# Designing a Binder for the Tail Terminator, One Mutation at a Time

The target is the tail terminator protein, and the binder is an 83-residue miniprotein.

Target sequence: MADSKRLQILKALTTHLETLVNYDVNGKVWRGRTRPADESDQPFICMFEMPPEYEDQADNLVSSMPWYIGLQGYIRPDKTHPTDPAHNFMAEVKQKLGELANDGGADRPGENFMLGGLVEDIEVDGGMCFEADETTNCCYFALKLTLTIAENLGDPYA

Starting binder: MSIEELIEQLEETYEEIRELIKNNKNGEYDKEIDKARDKYDELLEELIKAYYKEKREGHDVDELLDILFMFMFYQNPIEMKRR

Structure prediction before any mutation:
């Protein structure tokens, strides 16, 4: 079964994030998961999308368009400075995402740039970190990604 | 409902959900939490529609987009098991 272009992009983004060196999130970059996690699952990353405009889908013939994706990374808090681990986790994720946007910053064989050419641009916001509350043993960061994609309305698999 | 009213209602509903979860030791507030989450989801849907309407009208929506994502992040916090 062939994946749509949007699903290919989400899968590529997932695979890229799962190769983080300093935070073992292999198999723990989750798309659309809603069931509870255990604190032992940390660190992990959740990925979700901003719902598209219903009417815009019907009339849009533009060759490139923005697509907004949210990332949340969950990690055990520090006992003294609870959000410090989330800040470092976020910085590593942002650096990892920066590899996709920087044609000359990594050993660029063309493979990782813009998810292997699947997207035209990737922008990452500054992000924010949230403190653990007393009922859970977690802290987390939140990042907004803006992907610029070219959609072929006649072939959503291209 | 105005964008300002939607934002106020979303903030109030989020605080209600957070307090209900804090007090929900044996599931006694599960139905109230579900109802408040449904209200939150409805309000967020309305705010998203307002965002796109403002964008189509040519208004500057950068701040509104950031506010929208804040509420979307609140909608998607994965629940962590206690103990």
């Amino acid at each position: 079964m062939a994946d749509s272009k949007r699903l290919q992009i989400l899968k590529a983004l997932t695979t890229h994030l799962e190769t983080l060196v300093n935070y073992d999130v292999n198999g723990k970059v989750w798309r659309g998961r809603t069931r509870p996690a255990d604190e032992s699952d940390q660190p992990f990353i959740c990925m979700f999308e901003m719902p598209p405009e219903y009417e815009d889908q019907a009339d849009n013939l533009v060759s490139s368009m923005p697509w907004y994706i949210g990332l949340q990374g969950y990690i055990r808090p520090d006992k003294t400075h609870p959000t410090d681990p989330a800040h470092n986790f976020m910085a590593e994720v942002k650096q990892k995402l920066g590899e996709l946007a920087n044609d000359g910053g990594a050993d660029r064989p063309g493979e990782n740039f813009m998810l292997g050419g699947l997207v035209e641009d990737i922008e990452v916001d500054g992000g924010m970190c949230f403190e653990a509350d007393e009922t859970t043993n977690c802290c987390y960061f939140a990042l907004k990604l803006t992907l610029t994609i070219a959609e072929n309305l006649g072939d959503p698999y291209a | 409902m105005s964008i300002e009213e939607l934002i106020e209602q979303l903030e109030e509903t989020y605080e209600e959900i957070r307090e209900l979860i804090k007090n929900n030791k044996n599931g006694e507030y599960d139905k109230e939490i579900d109802k408040a989450r449904d209200k939150y989801d409805e309000l967020l849907e309305e705010l998203i529609k307002a965002y796109y309407k403002e964008k189509r009208e040519g208004h500057d929506v950068d701040e509104l987009l950031d506010i929208l994502f804040m509420f979307m992040f609140y909608q998607n916090p994965i629940e962590m098991k206690r103990r």

Structures and outcomes alike are computer predictions, taken from how a model rates each interface; nothing here has been measured.

## Phe73 and the binder's tail

Carrying F73L, a mutation on helix 3, the binder is predicted to attach less firmly than the parent sequence (the best design so far, here the starting one). Phe73 lies against the target's Phe48, Gly70, Gln72, Ala142 and Leu143, and its backbone hydrogen-bonds to Gln72. Leu73 keeps that hydrogen bond and still touches Phe48, Gln72 and Ala142. The binder's Phe69 picks up Gly70 and Leu143 but lets go of Tyr68, while Tyr51 and Tyr52 on helix 2 lose touch with the target's Met50. A likely reason is that leucine, smaller and without a ring, fills this greasy patch less well. The parent sequence stays as it was.

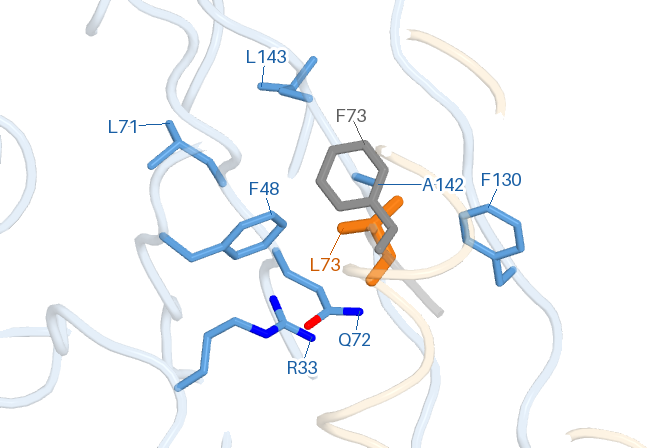
Close-up of F73L, with target residues including Phe48, Gln72, Ala142 and Leu143. The close-ups each come from a single predicted structure, whose polar contacts are dashed; the text counts only contacts that most of the models share.

Predicted affinity for the Y74K + M80F variant, which alters helix 3 and the loop after it, goes up. Residue 74 rests against the target's Phe130 both as tyrosine and as lysine. At position 80, methionine touches the target's Ala37, Phe44, Thr136 and Cys138; phenylalanine keeps all four and adds Asp38, Glu39 and Gln42. The binder's Lys81 gives up its contact with Pro36. The broad aromatic ring probably covers more of the surface than methionine did, but the two mutations arrive together, so neither can claim the gain. Both are carried forward into the new parent sequence.

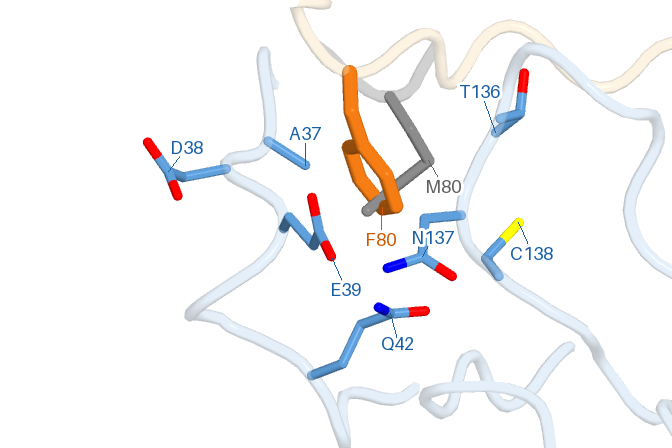
Close-up of M80F, with target residues including Ala37, Asp38, Glu39 and Gln42.

## Tyr52 on helix 2, and back to helix 3

For the Y52R variant, predicted affinity for the target falls far below that of the parent sequence. Tyr52, on helix 2, sits against the target's Met50, Pro52 and Glu53, and its side chain hydrogen-bonds to the backbone of Pro51 and Glu53. Arg52 swaps all this for a salt bridge with Glu55. Nearby, the binder's Tyr51 and Leu65 come away from Met50, and Arg56 loses its salt bridge with Glu53. One new charge pair seems a poor trade for an aromatic side chain that also hydrogen-bonds. The mutation is dropped.

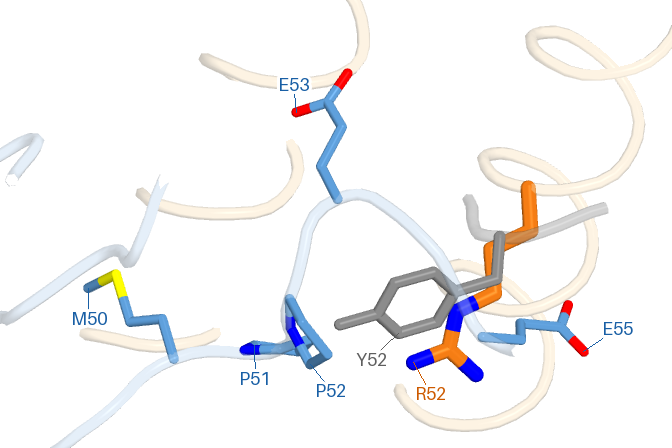
Close-up of Y52R, with target residues Met50, Pro51, Pro52, Glu53 and Glu55.

If I78L is introduced near the end of helix 3, the predicted verdict is no real change. Ile78 touches the target's Ala37 and Tyr74; Leu78 keeps both and adds Phe44 and Cys138. Elsewhere, the binder's Leu65 gains Lys144 and Phe69 gains Gly70, while Phe80 loses Glu39 and Gln42. Isoleucine and leucine are alike in size and greasiness, which fits so level a result. The parent sequence keeps its isoleucine.

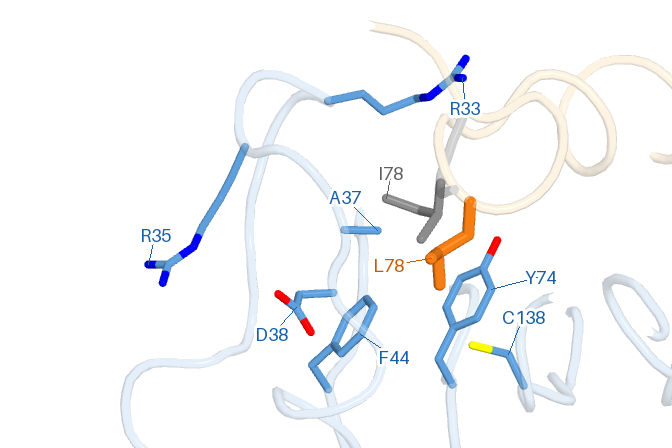
Close-up of I78L, with target residues including Ala37, Phe44, Tyr74 and Cys138.

In the event of F73M, affinity for the target will probably decrease, and by a wide margin. Met73 still reaches the target's Phe48, Gly70, Gln72 and Ala142, and its backbone keeps the hydrogen bond to Gln72. It loses Leu143 and a second backbone hydrogen bond, to Tyr140, and the neighboring Phe69 parts from Phe48. As with leucine, the missing aromatic ring is the likeliest cause, though the lost contacts look modest beside so large a drop. Phe73 remains.

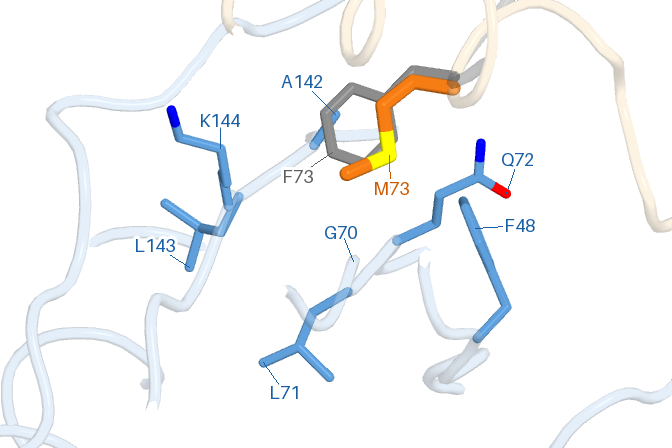
Close-up of F73M, with target residues including Phe48, Gly70, Gln72 and Leu143.

Carrying Y52D + I78V, the binder is predicted to attach far less firmly than the parent sequence. Asp52 has no lasting contact with the target, so everything Tyr52 did around Met50, Pro52 and Glu53 is gone. Val78 leaves Ala37 but keeps Tyr74, adding a backbone hydrogen bond to it, and meets Arg33, Phe44 and Cys46. The whole binder also shifts on the target, and helix 2 loses three more contacts: Ile48 with Pro51, Tyr51 with Met50, and Arg56 with Glu53. Aspartate is probably too short and too polar to replace tyrosine here. The pair can't be split, although Y52R alone also did badly. Neither mutation is kept.

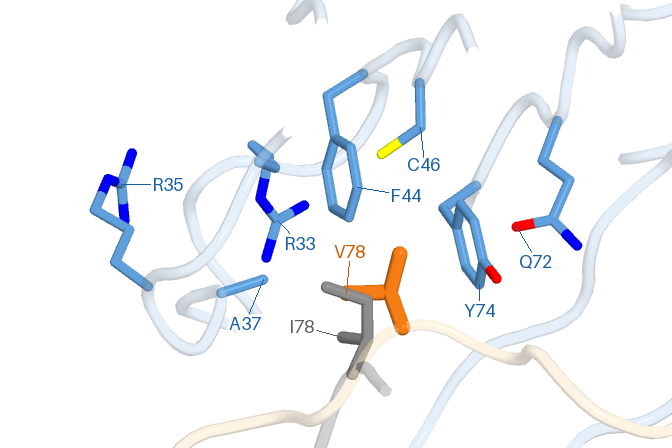
Close-up of I78V, with target residues including Arg33, Phe44, Cys46 and Tyr74.

## Leu65, and the loop beside helix 1

Predicted affinity for the L65M variant goes down. Leu65, on helix 3, rests against the target's Met50 and Tyr68, and Met65 touches the same two residues. The binder's Lys81 even gains a backbone-to-backbone hydrogen bond with Ala37. The contacts therefore don't explain the loss. The parent sequence keeps Leu65.

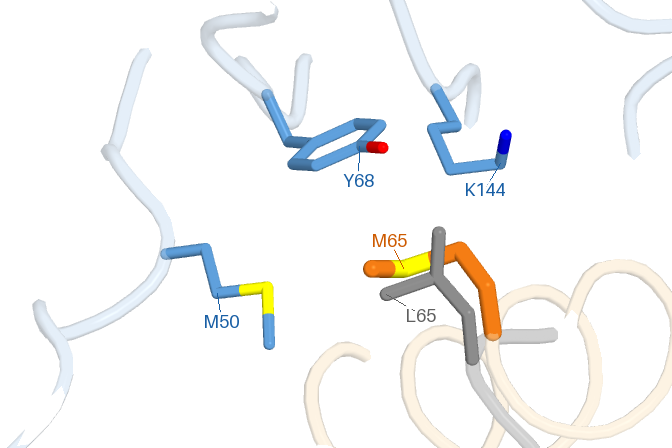
Close-up of L65M, with target residues Met50, Tyr68 and Lys144.

For the I21V + R82E variant, predicted affinity relative to the parent sequence falls steeply. Ile21, on helix 1, and Arg82, in the tail loop, both lean on the target's Thr135; Val21 and Glu82 have no lasting contact with the target. Lys81 gains a backbone-to-backbone hydrogen bond with Ala37, but Lys74 leaves Phe130 and Gln75 loses its hydrogen bond to Arg33. Thr135 follows Asp133 and Glu134, so a glutamate is probably unwelcome nearby. How much of the loss belongs to each mutation remains unknown, and both are dropped.

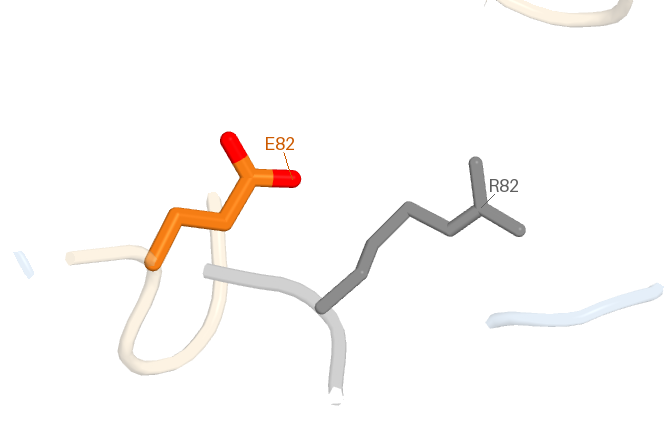
Close-up of R82E, with the old binder laid onto the new pose and no target residue close enough to be drawn.

## Arg56 and the middle of helix 3

If R56K + I78L is introduced, the predicted verdict is again no real change. On helix 2, Lys56 keeps the salt bridge that Arg56 makes with the target's Glu53 and also lies against that residue. Leu78 loses the contacts of Ile78 with Ala37 and Tyr74. Around them, Asn76 gains contact with Gln72, including a hydrogen bond, and Pro77 meets Ala132, while Met72 loses a backbone hydrogen bond to Arg33, Lys74 leaves Phe130 and Phe80 leaves Gln42. Keeping a positive charge opposite Glu53 probably helps hold things level. The parent sequence stands.

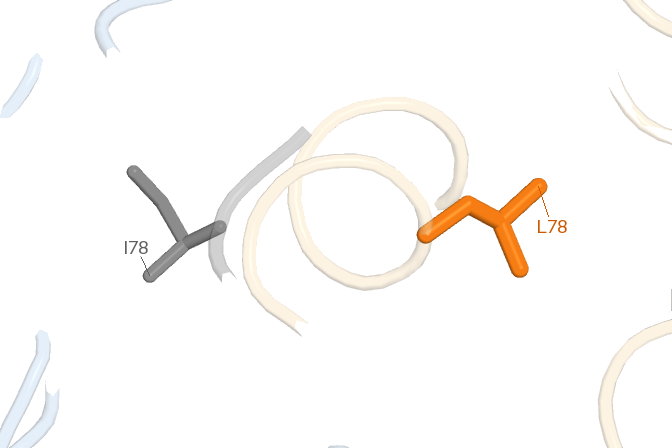
Close-up of I78L in the R56K + I78L design, with the old binder laid onto the new pose and no target residue close enough to be drawn.

In the event of K22E + L68N, affinity for the target will probably decrease sharply. Lys22, on helix 1, makes only marginal contact with the target's Glu134, while Leu68, on helix 3, sits against Met50. The model can't place either replacement with confidence, so there are no new contacts to read. Chemistry offers a tentative reason: Glu22 would bring negative charge toward Glu134, and Asn68 would set a polar group against greasy Met50. Their shares can't be separated, and neither is carried forward.

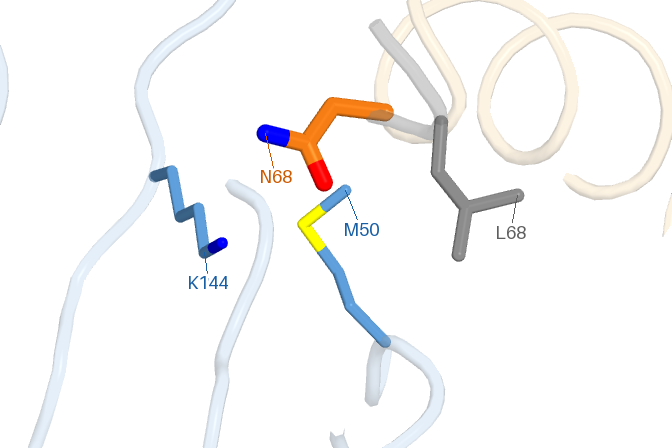
Close-up of L68N, with target residues Met50 and Lys144.

Carrying F73D, the binder is predicted to attach far less firmly than the parent sequence. Asp73 retains a backbone hydrogen bond to the target's Gln72 and a contact with Ala142. Gone are Phe48, Gly70, Leu143 and the backbone hydrogen bond to Tyr140. Phe69 also leaves Phe48, and Met72 loses its backbone hydrogen bond to Arg33. A small, charged side chain is likely a poor match for this largely greasy patch. Phe73 stays.

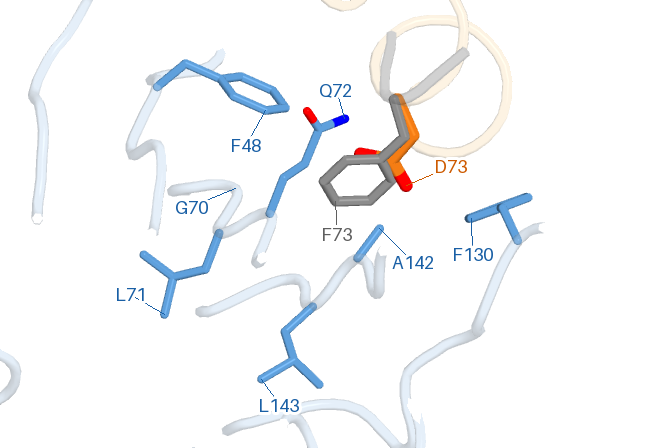
Close-up of F73D, with target residues including Phe48, Gly70, Ala142 and Leu143.

Predicted affinity for the R56I + M70R variant goes down by a large margin. Arg56 forms a salt bridge with the target's Glu53, and Met70, on helix 3, lies against Met128. Neither new side chain is placed confidently, so the contacts can't show what replaces them. Isoleucine has no charge to offer Glu53, a plausible part of the problem, but M70R may matter as much. Both mutations are dropped.

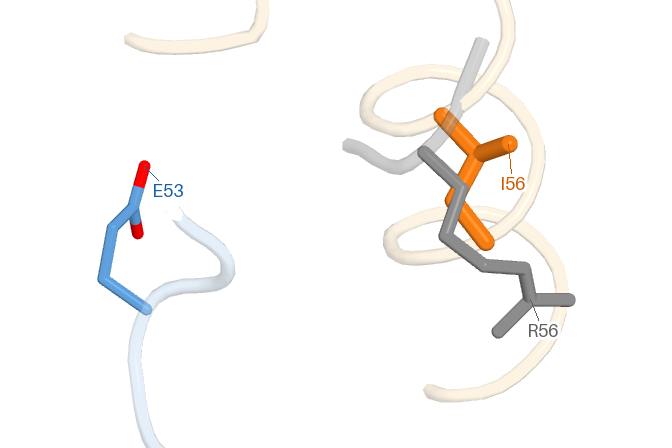
Close-up of R56I, with target residue Glu53.

## Where helix 3 ends

For the P77N variant, predicted affinity for the target rises above that of the parent sequence. Pro77, near the end of helix 3, has no lasting contact with the target. Asn77 hydrogen-bonds to Gln72, Tyr74 and Tyr140, and also touches Thr136 and Tyr140. On helix 1, the binder's Tyr14 gains hydrogen bonds to Asp133 and Thr135. In exchange, Lys74 leaves Phe130, Ile78 leaves Tyr74 and Phe80 leaves Gln42. The likely advantage is asparagine's polar side chain, which can hydrogen-bond where proline's can't. P77N joins the parent sequence.

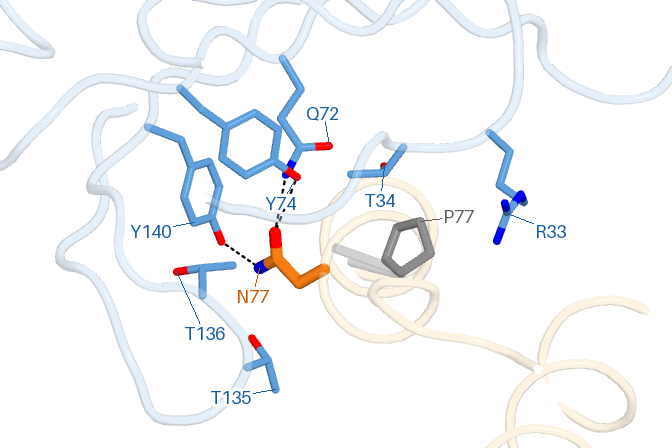
Close-up of P77N, with target residues including Gln72, Tyr74, Thr136 and Tyr140.

If K81E is introduced in the tail loop, the predicted verdict is impairment. Lys81 has no lasting contact with the target, whereas Glu81 touches Asp133 and Thr136 and hydrogen-bonds to Thr135. Yet Tyr14 loses its own hydrogen bond to Thr135, and Arg18 loses its packing against Glu134. More contact at position 81 doesn't help, probably because Glu81 sits close to Asp133 and like charges repel. Lys81 is retained.

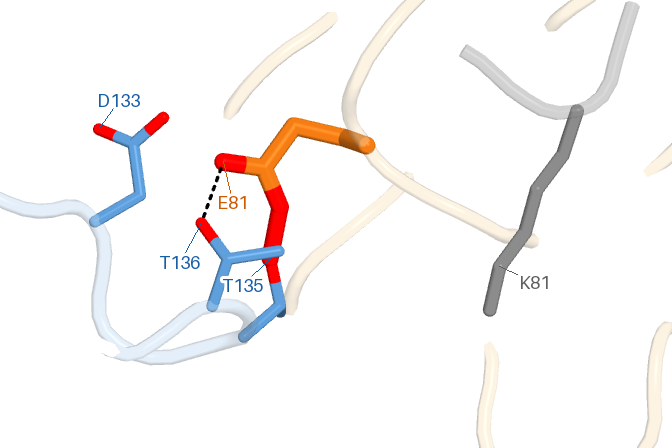
Close-up of K81E, with the old binder laid onto the new pose and target residues Asp133, Thr135 and Thr136.

In the event of N77A, affinity for the target will probably decrease by a wide margin. Ala77 still touches the target's Tyr140, but the hydrogen bonds to Gln72, Tyr74 and Tyr140 are gone. Tyr14 also loses its hydrogen bonds to Asp133 and Thr135, while Phe80 gains only Cys138. Alanine's side chain can't hydrogen-bond, which probably accounts for much of the loss. Asn77 stays.

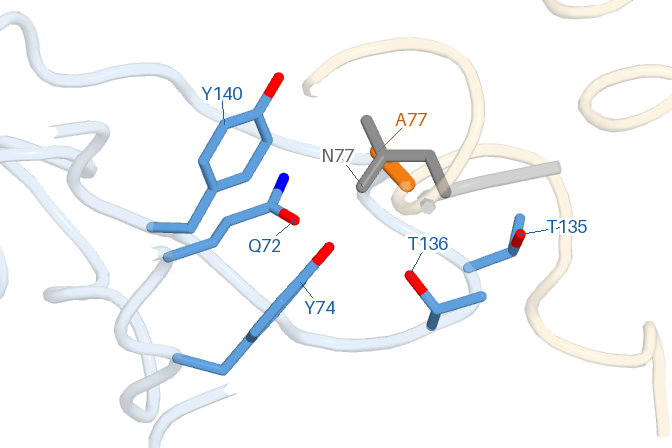
Close-up of N77A, with target residues including Gln72, Tyr74, Thr136 and Tyr140.

The best design overall is therefore the start plus Y74K + M80F and P77N, and it is predicted to bind far better than the start.

Final binder: MSIEELIEQLEETYEEIRELIKNNKNGEYDKEIDKARDKYDELLEELIKAYYKEKREGHDVDELLDILFMFMFKQNNIEFKRR

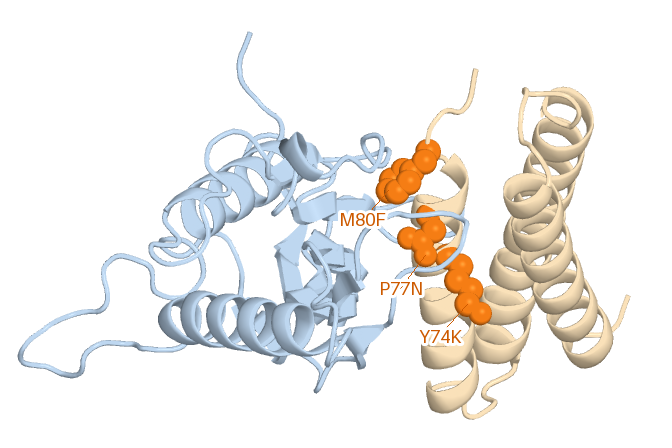
The whole final complex, with the target in pale blue, the binder in pale orange, and the side chains that differ from the start as orange spheres.

## What this target wants from a binder

The predictions favor an aromatic anchor at Phe73, set against the target's Phe48, Gly70, Gln72, Ala142 and Leu143. Leucine, methionine and aspartate all do worse there, even though each keeps the backbone hydrogen bond to Gln72.

Around the target's Met50 to Glu53 loop, they favor tyrosine at position 52, which combines an aromatic surface with hydrogen bonds. Position 56 seems to want a positive charge facing Glu53: lysine is tolerated alongside I78L, while isoleucine was tried only together with M70R. Leu65 is best left alone, for reasons the contacts don't reveal, whereas position 78 accepts leucine as readily as isoleucine.

At the end of helix 3, a small polar side chain that can hydrogen-bond suits position 77, where asparagine beats both proline and alanine. Phenylalanine at position 80 looks useful for its broad reach, though it was tested only together with Y74K.

The thing to avoid is negative charge near the target's Asp133 and Glu134. K81E shows this on its own; R82E and K22E point the same way, but each came with a second mutation.